# Side-chain substitutions in a minibinder for cytochrome c

The target is cytochrome c from a Burkholderiales bacterium.

Target sequence: MRSVFLALALGSALCAAPAWGQFAKPEIAVQYRQAAMFLMANHMQRIKGELDYSKPNLDVIRASTALIDTLKTLPFEAFVEGTAEVGDSAAKPEIWTEQERFKKLAGEMQDRVAKLNDAARSGDVAAIRSAFGEAGKACKSCHDDYRRKK

Starting binder sequence: NLFDELKKMSDDELYEWMKKQYKKQLREAKKQGDEDYDEDDDDLSDDDELFIDMMMGFMSWILA

A model of the two together, with the target as the first chain:
């Protein structure tokens, strides 16, 4: 009886996880998605810069597309409920009231990022340009619907 | 600092700032081809404008 009570008390403390997923504070969730967005943006810019050359450096493109493909899910881990009004958040509350659509757009973006990475591995620059444009459209779709305007 | 200045911008101001940064990048790319690049040249393709708009969106997420 006493040992069971102590185990339940410890279990209750361990089960009291923060409402913000793996993040100790909601401010950290916002900073995490901002950082992930920054890295993705930086590598999209590097790819575009190479595609603007007459002879793109495929090693640079392949490194950047592989990193974006790895990063593509990380922002969405940090769109946890209760973070729309926290810190410097640009997130619309509709992210959480329209979860099915938000997840659908996220999945479409992640699929187009995977296709961009596949195109980069093929080395076909025309295919890379096309897949880059499609990935950009997917990014814009989410930004247009779920980012606060100034 | 630069991020503090960018945070104060409206979306239209940030788009124009991003466009200027991209034109610098495009000018550097064209230097390898021995091309003259006029900074007042409005020869941005639809794909270039999509890219700038995507980047403005990313910067808004990052800054806000």
């Amino acid at each position: 009886m006493r040992s069971v009570f102590l185990a339940l008390a410890l279990g209750s403390a361990l089960c009291a996880a923060p409402a913000w997923g793996q993040f100790a504070k909601p401010e950290i969730a916002v900073q995490y998605r901002q950082a992930a967005m920054f890295l993705m943006a930086n590598h999209m810019q590097r790819i575009k810069g190479e595609l603007d050359y007459s002879k793109p450096n495929l090693d640079v493109i392949r490194a950047s597309t592989a990193l974006i493909d790895t990063l593509k899910t990380l922002p969405f881990e940090a769109f946890v409920e209760g973070t729309a009004e926290v810190g410097d958040s640009a997130a619309k509350p509709e992210i959480w009231t329209e979860q099915e659509r938000f997840k659908k757009l996220a999945g479409e973006m992640q699929d187009r990022v995977a296709k961009l990475n596949d195109a980069a591995r093929s080395g076909d620059v025309a295919a890379i340009r096309s897949a880059f444009g499609e990935a950009g459209k997917a990014c814009k779709s989410c930004h247009d619907d779920y980012r606060r305007k100034k | 600092n630069l991020f503090d200045e960018l945070k104060k911008m409206s979306d239209d101001e940030l788009y124009e700032w991003m466009k200027k940064q991209y034109k610098k990048q495009l000018r550097e790319a064209k230097k390898q081809g021995d091309e003259d690049y006029d900074e007042d040249d409005d020869d941005l393709s639809d794909d270039d404008e999509l890219f700038i708009d995507m980047m403005m969106g990313f910067m808004s997420w990052i800054l806000a």

All structures and outcomes here are computed predictions, untested by experiment.

## Helix 3 and the chain before it

Problem: The D47L variant and the starting design are predicted to bind about equally. True or false?

Solution: False; the variant is predicted to bind better and becomes the current lead. In binder helix 3, D47 only grazes target K48, whereas leucine rests against target K48, R129 and F132. The aromatic ring and the hydrocarbon stems of the basic residues probably suit a nonpolar neighbour.

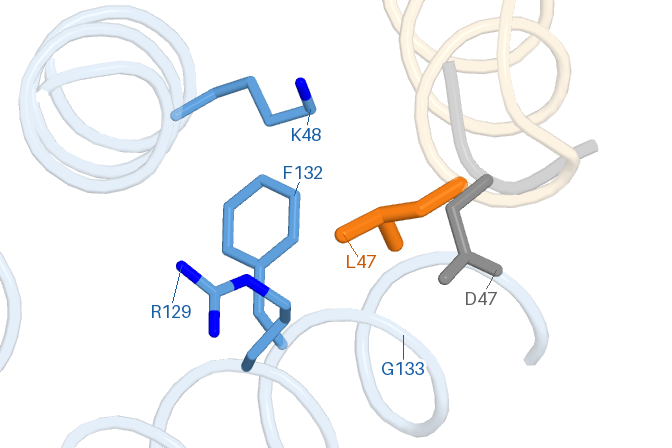
D47L beside target K48, R129 and F132, with the old side chain gray, the new one orange and target residues blue. The close-ups each come from a single predicted structure, whose polar contacts are dashed; only those that persist from model to model count as bonds in the text.

Problem: Might S10M/I62L be expected to bind more poorly than the current lead?

Solution: Yes, much poorer binding is expected, so the lead stays. Binder loop residue S10 skims target K150, while I62 in helix 3 lies against target M37 and F38. The variant has no reliable pose, and neither substitution can be blamed alone.

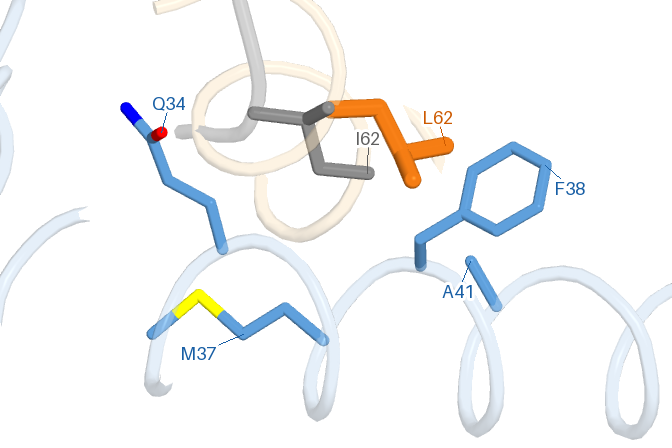
I62L laid onto the earlier design's pose, near target M37 and F38.

Problem: True or false: M54F weakens predicted binding.

Solution: True, sharply, and it is dropped. Binder M54, in helix 3, fits against target M44 and C139. With phenylalanine there is no trustworthy pose, perhaps because a rigid ring cannot follow methionine's flexible path.

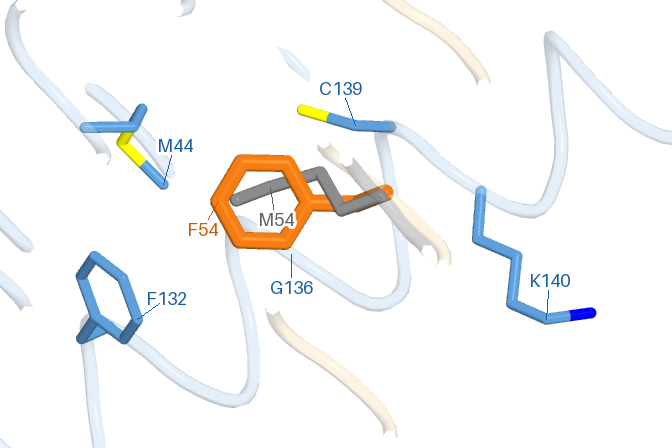
M54F near target M44, G136 and C139.

Problem: Which way does predicted affinity move with M18I?

Solution: Upward, and this variant becomes the current lead. Neither residue at this position in binder helix 2 touches the target steadily. Binder A64 gains a backbone hydrogen bond to target Q34, but the contacts do not show why; any effect is presumably indirect.

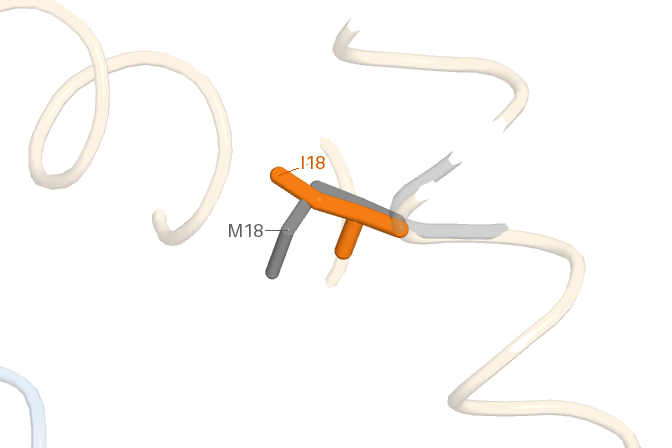
M18I, with no target residue close enough to draw.

Problem: The D53E variant and the current lead should bind about equally. True or false?

Solution: True, their predicted binding is similar, and D53 stays. This aspartate in binder helix 3 forms a salt bridge with target K140 but lies near the like-charged target D144. Glutamate simply leans on K140, so the lost attraction and lost repulsion may cancel.

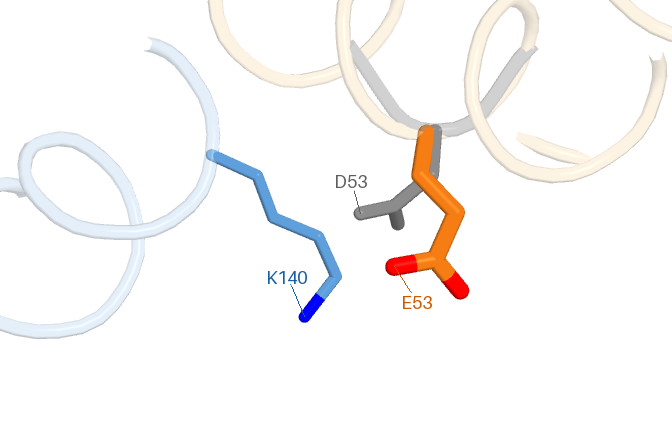
D53E beside target K140.

## Toward the binder's C-terminus

Problem: Might F58H be expected to bind more poorly?

Solution: Yes, far poorer binding is expected, so F58 stays. This ring in binder helix 3 meets target M37, M40, A41, C139 and H143. The smaller, more polar histidine loses both methionines, suggesting that the site favors a full hydrophobic ring.

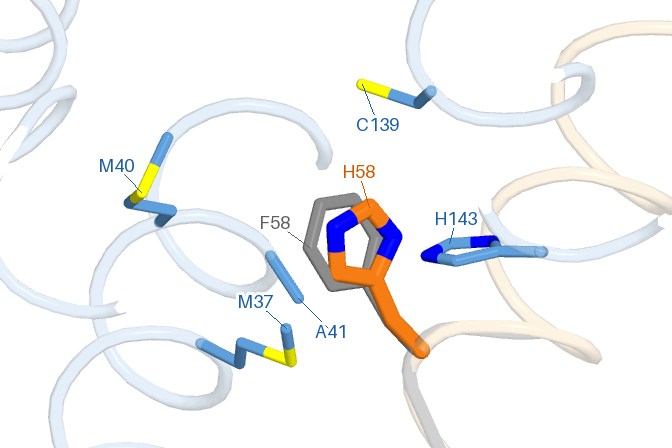
F58H among target M37, M40, A41, C139 and H143.

Problem: True or false: W61E weakens predicted binding.

Solution: True, greatly, and it is discarded. Binder W61, late in helix 3, spans target M37, F79, A90, A91, H143, Y146 and R147, and hydrogen-bonds to H143. Glutamate keeps the backbone bond to target Q34 but lies against only Q34 and M37. A small charged group probably cannot replace that broad ring.

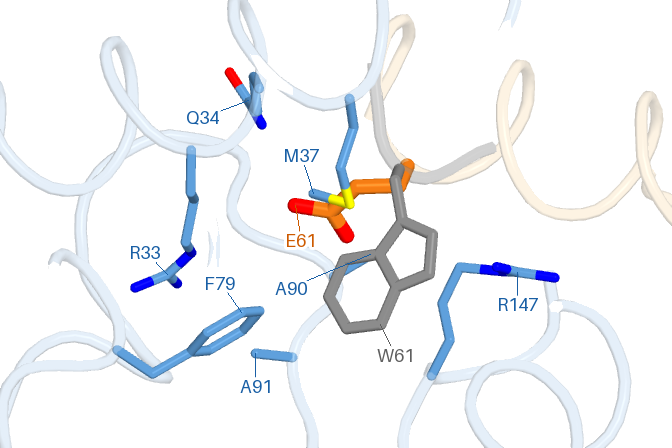
W61E near target Q34, M37, F79 and R147.

Problem: Which way does predicted affinity move with S60Q/I62F?

Solution: Steeply downward, leaving the lead unchanged. In binder helix 3, S60 hydrogen-bonds to target R147, and I62 contacts target M37 and F38. The variant finds no dependable pose. Either larger side chain might crowd the interface, but their effects cannot be separated.

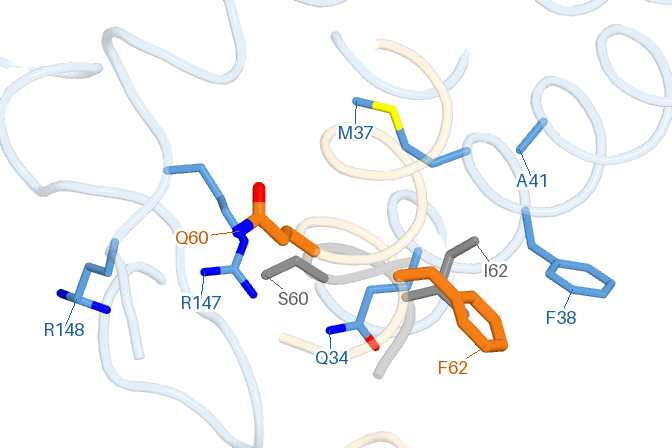
S60Q/I62F near target M37, F38 and R147.

Problem: A29G/G57A and the current lead should bind about equally. True or false?

Solution: False; predicted binding is far worse, and both are dropped. In binder helix 2, A29 rests on target D52 and Y53, while glycine only brushes Y53. In helix 3, G57 skims target H143 and R147, while alanine presses against H143. Lost packing, a more flexible helix 2 or crowding at position 57 could each contribute.

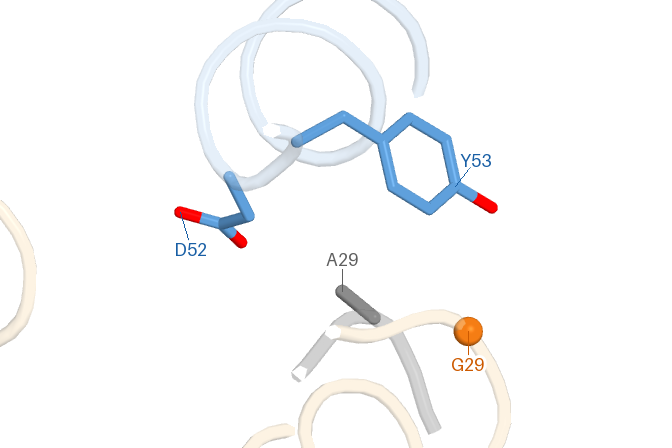
A29G beside target D52 and Y53.

Problem: Might G57Y be expected to bind more poorly?

Solution: Yes, much poorer binding is expected, so G57 stays. Glycine lets binder helix 3 pass close to target H143 and R147, and tyrosine yields no reliable pose. Together with the alanine-containing variant, this suggests little room for a side chain.

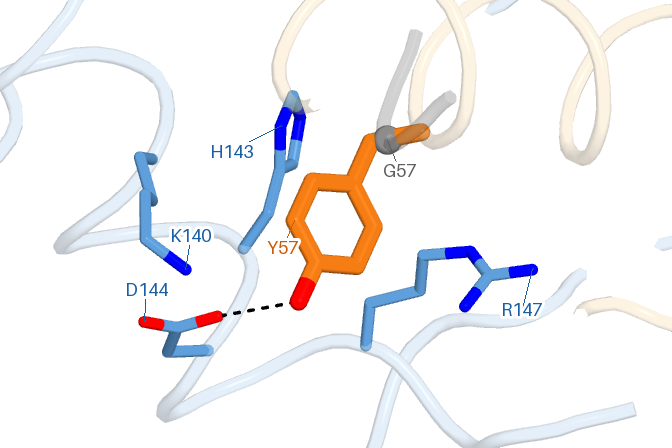
G57Y near target K140, H143, D144 and R147.

## Helix 2 and the target's Y53 loop

Problem: True or false: Y15R/G33N weakens predicted binding.

Solution: False; predicted binding strengthens, and this variant becomes the current lead. Both positions lie in binder helix 2, and neither Y15 nor R15 contacts the target steadily. G33 merely grazes target S54, whereas asparagine hydrogen-bonds to the backbone of target D52 and S54 and to the S54 side chain, while resting on Y53 and S54. An amide suits such a polar loop, though neither substitution is tested alone. Binder D53 also loses its salt bridge to target K140.

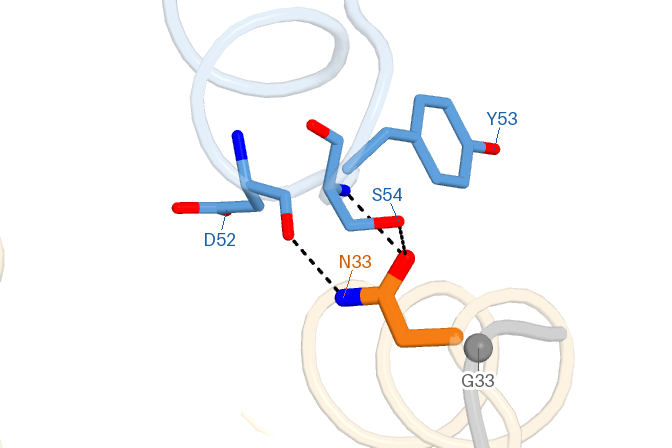
G33N beside target D52, Y53 and S54.

## The binding face of helix 3

Problem: Which way does predicted affinity move with L47D/W61M?

Solution: Downward, so the lead stands. Restoring binder D47 gives up target R129 and F132 and barely reaches K48. Binder M61 still meets target M37, H143 and R147 but loses F79, A90, A91 and Y146. Both remove nonpolar contact, and their shares of the decline are unknown.

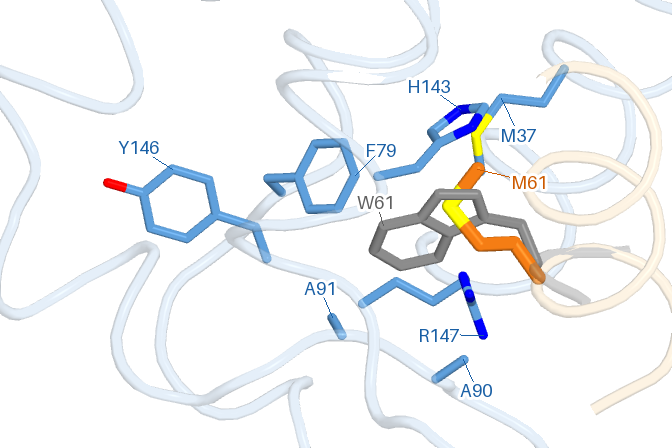
W61M among target M37, F79, H143, Y146 and R147.

Problem: F58M and the current lead should bind about equally. True or false?

Solution: False; predicted binding is worse, and F58 stays. Binder M58 keeps target M37, M40, A41 and H143 but loses C139. The decline is milder than with histidine in an earlier lead, suggesting that hydrophobicity preserves some of the fit while phenylalanine's shape completes it.

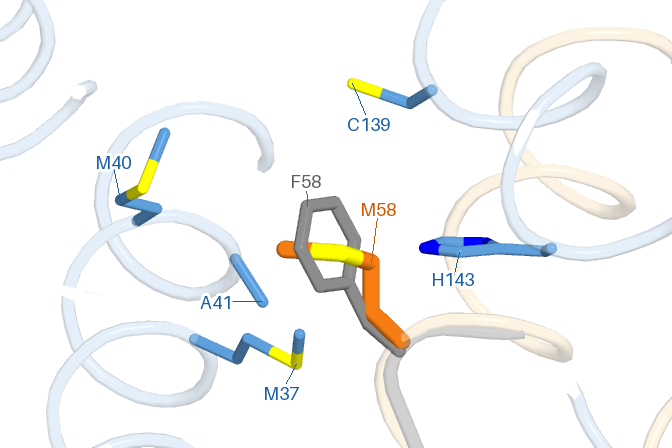
F58M among target M37, M40, A41, C139 and H143.

Problem: Might L50F be expected to bind more poorly?

Solution: Yes, far poorer binding is expected, so L50 stays. This binder leucine lies against target G133, G136 and K137, where the glycines let it approach the helix backbone. Phenylalanine gives no dependable pose, possibly because it is too bulky.

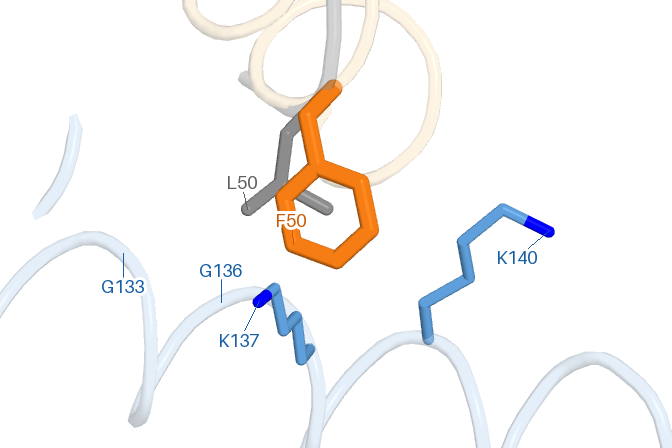
L50F near target G133, G136 and K137.

Problem: True or false: M56F/A64R weakens predicted binding.

Solution: False; predicted binding barely shifts, and the lead is kept. Binder M56 and F56 both rest on target R147. At the binder's tip, arginine keeps alanine's contacts with target S89 and A90, reaches D88 and K150, and hydrogen-bonds to the backbone of A90 and R148. However, it loses the bond to target Q34 and brings positive charge near R147 and K150, while binder S60 loses its bond to R147. These changes may offset one another.

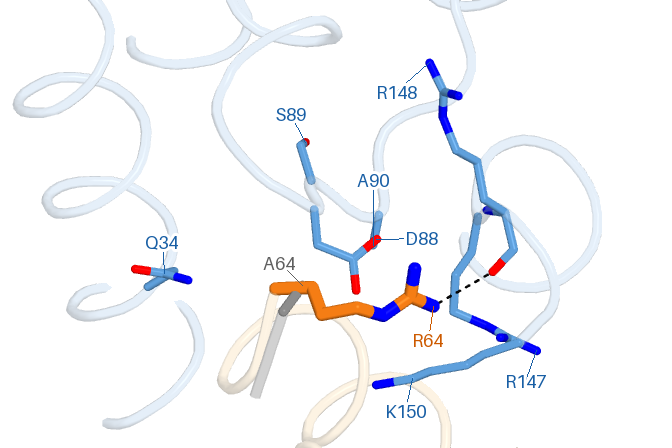
A64R near target D88, S89, A90, R147 and K150.

Problem: Which way does predicted affinity move with L50W/F58Y?

Solution: Sharply downward, and both are discarded. The variant has no trustworthy pose. Tryptophan enlarges binder position 50 beside target G133 and G136, and tyrosine adds a hydroxyl to the ring facing target M37 and M40. The L50F result makes crowding plausible, but either substitution could be responsible.

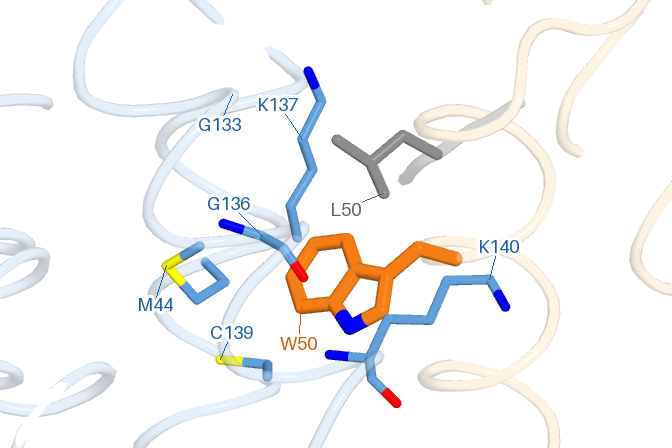
L50W near target G133, G136 and K137.

Problem: M54A and the current lead should bind about equally. True or false?

Solution: False; predicted binding is far worse, so M54 stays. Binder A54 touches target G136 but no longer reaches M44 or C139. Since phenylalanine also fares badly, the site probably needs both reach and flexibility.

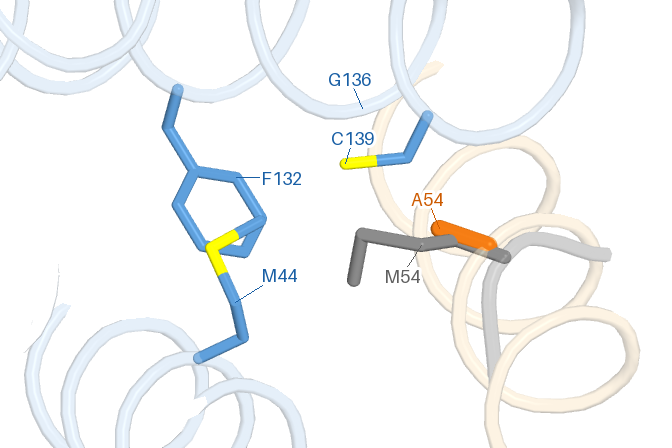
M54A near target M44, G136 and C139.

Problem: Might D48L be expected to bind more poorly?

Solution: Yes, much poorer binding is expected, and D48 stays. The binder's aspartate forms a salt bridge with target K48, despite the nearby negative charge of target D52. Leucine makes no steady contact, and binder L47 loses target R129. Unlike its neighbour at 47, this position appears to need the charge pairing.

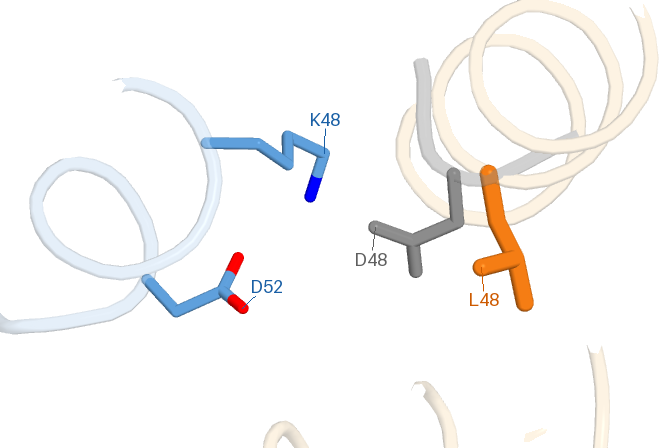
D48L beside target K48 and D52.

Problem: True or false: W61Y weakens predicted binding.

Solution: True, and W61 stays. Binder Y61 keeps most of tryptophan's partners but trades packing against target Y146 for a hydrogen bond to its backbone, and binder F58 loses target M40. The smaller ring probably fills the site less completely, though the predicted loss is milder than with glutamate.

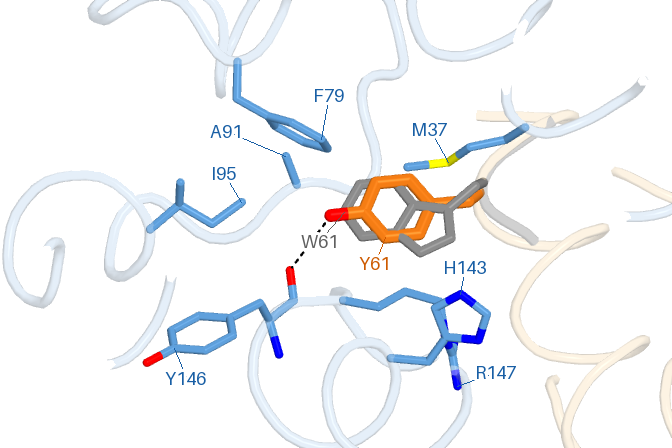
W61Y among target M37, F79, H143, Y146 and R147.

## The whole interface

The best design carries Y15R/M18I/G33N/D47L. It is predicted to bind far better than the starting design, and its interface is modelled with confidence.

Final binder sequence: NLFDELKKMSDDELREWIKKQYKKQLREAKKQNDEDYDEDDDDLSDLDELFIDMMMGFMSWILA

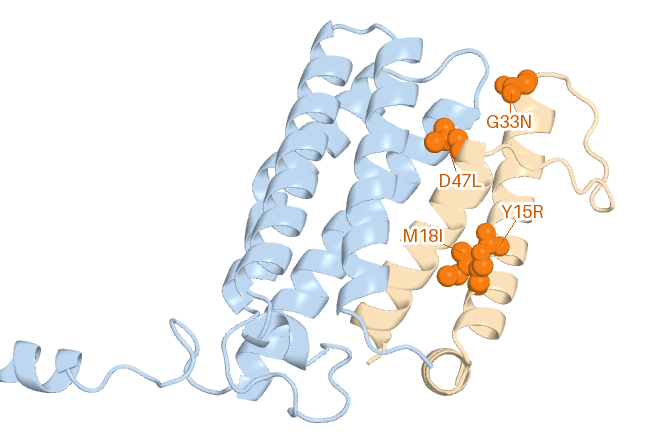
The final complex, with the target pale blue, the binder pale orange and side chains that differ from the start as orange spheres.

The predictions favor a closely fitted hydrophobic face on binder helix 3: leucine at 47 against target K48, R129 and F132; leucine at 50 over target G133 and G136; flexible methionine at 54 against target M44 and C139; phenylalanine at 58 by target M37 and M40; and tryptophan at 61 spanning target F79, H143 and Y146. Binder I62 is changed only in pairs, both unfavorable, so it is safest kept.

Around that face, the predictions favor binder D48 paired with target K48 and, less certainly, N33 hydrogen-bonded to the target's D52–S54 stretch. The salt bridge from binder D53 appears dispensable, while positions away from the interface, such as 18, can still matter. The models argue against aromatic bulk at binder positions 50, 54 and 57, a short side chain at 54, smaller or more polar residues at 58 and 61, and a nonpolar replacement for D48.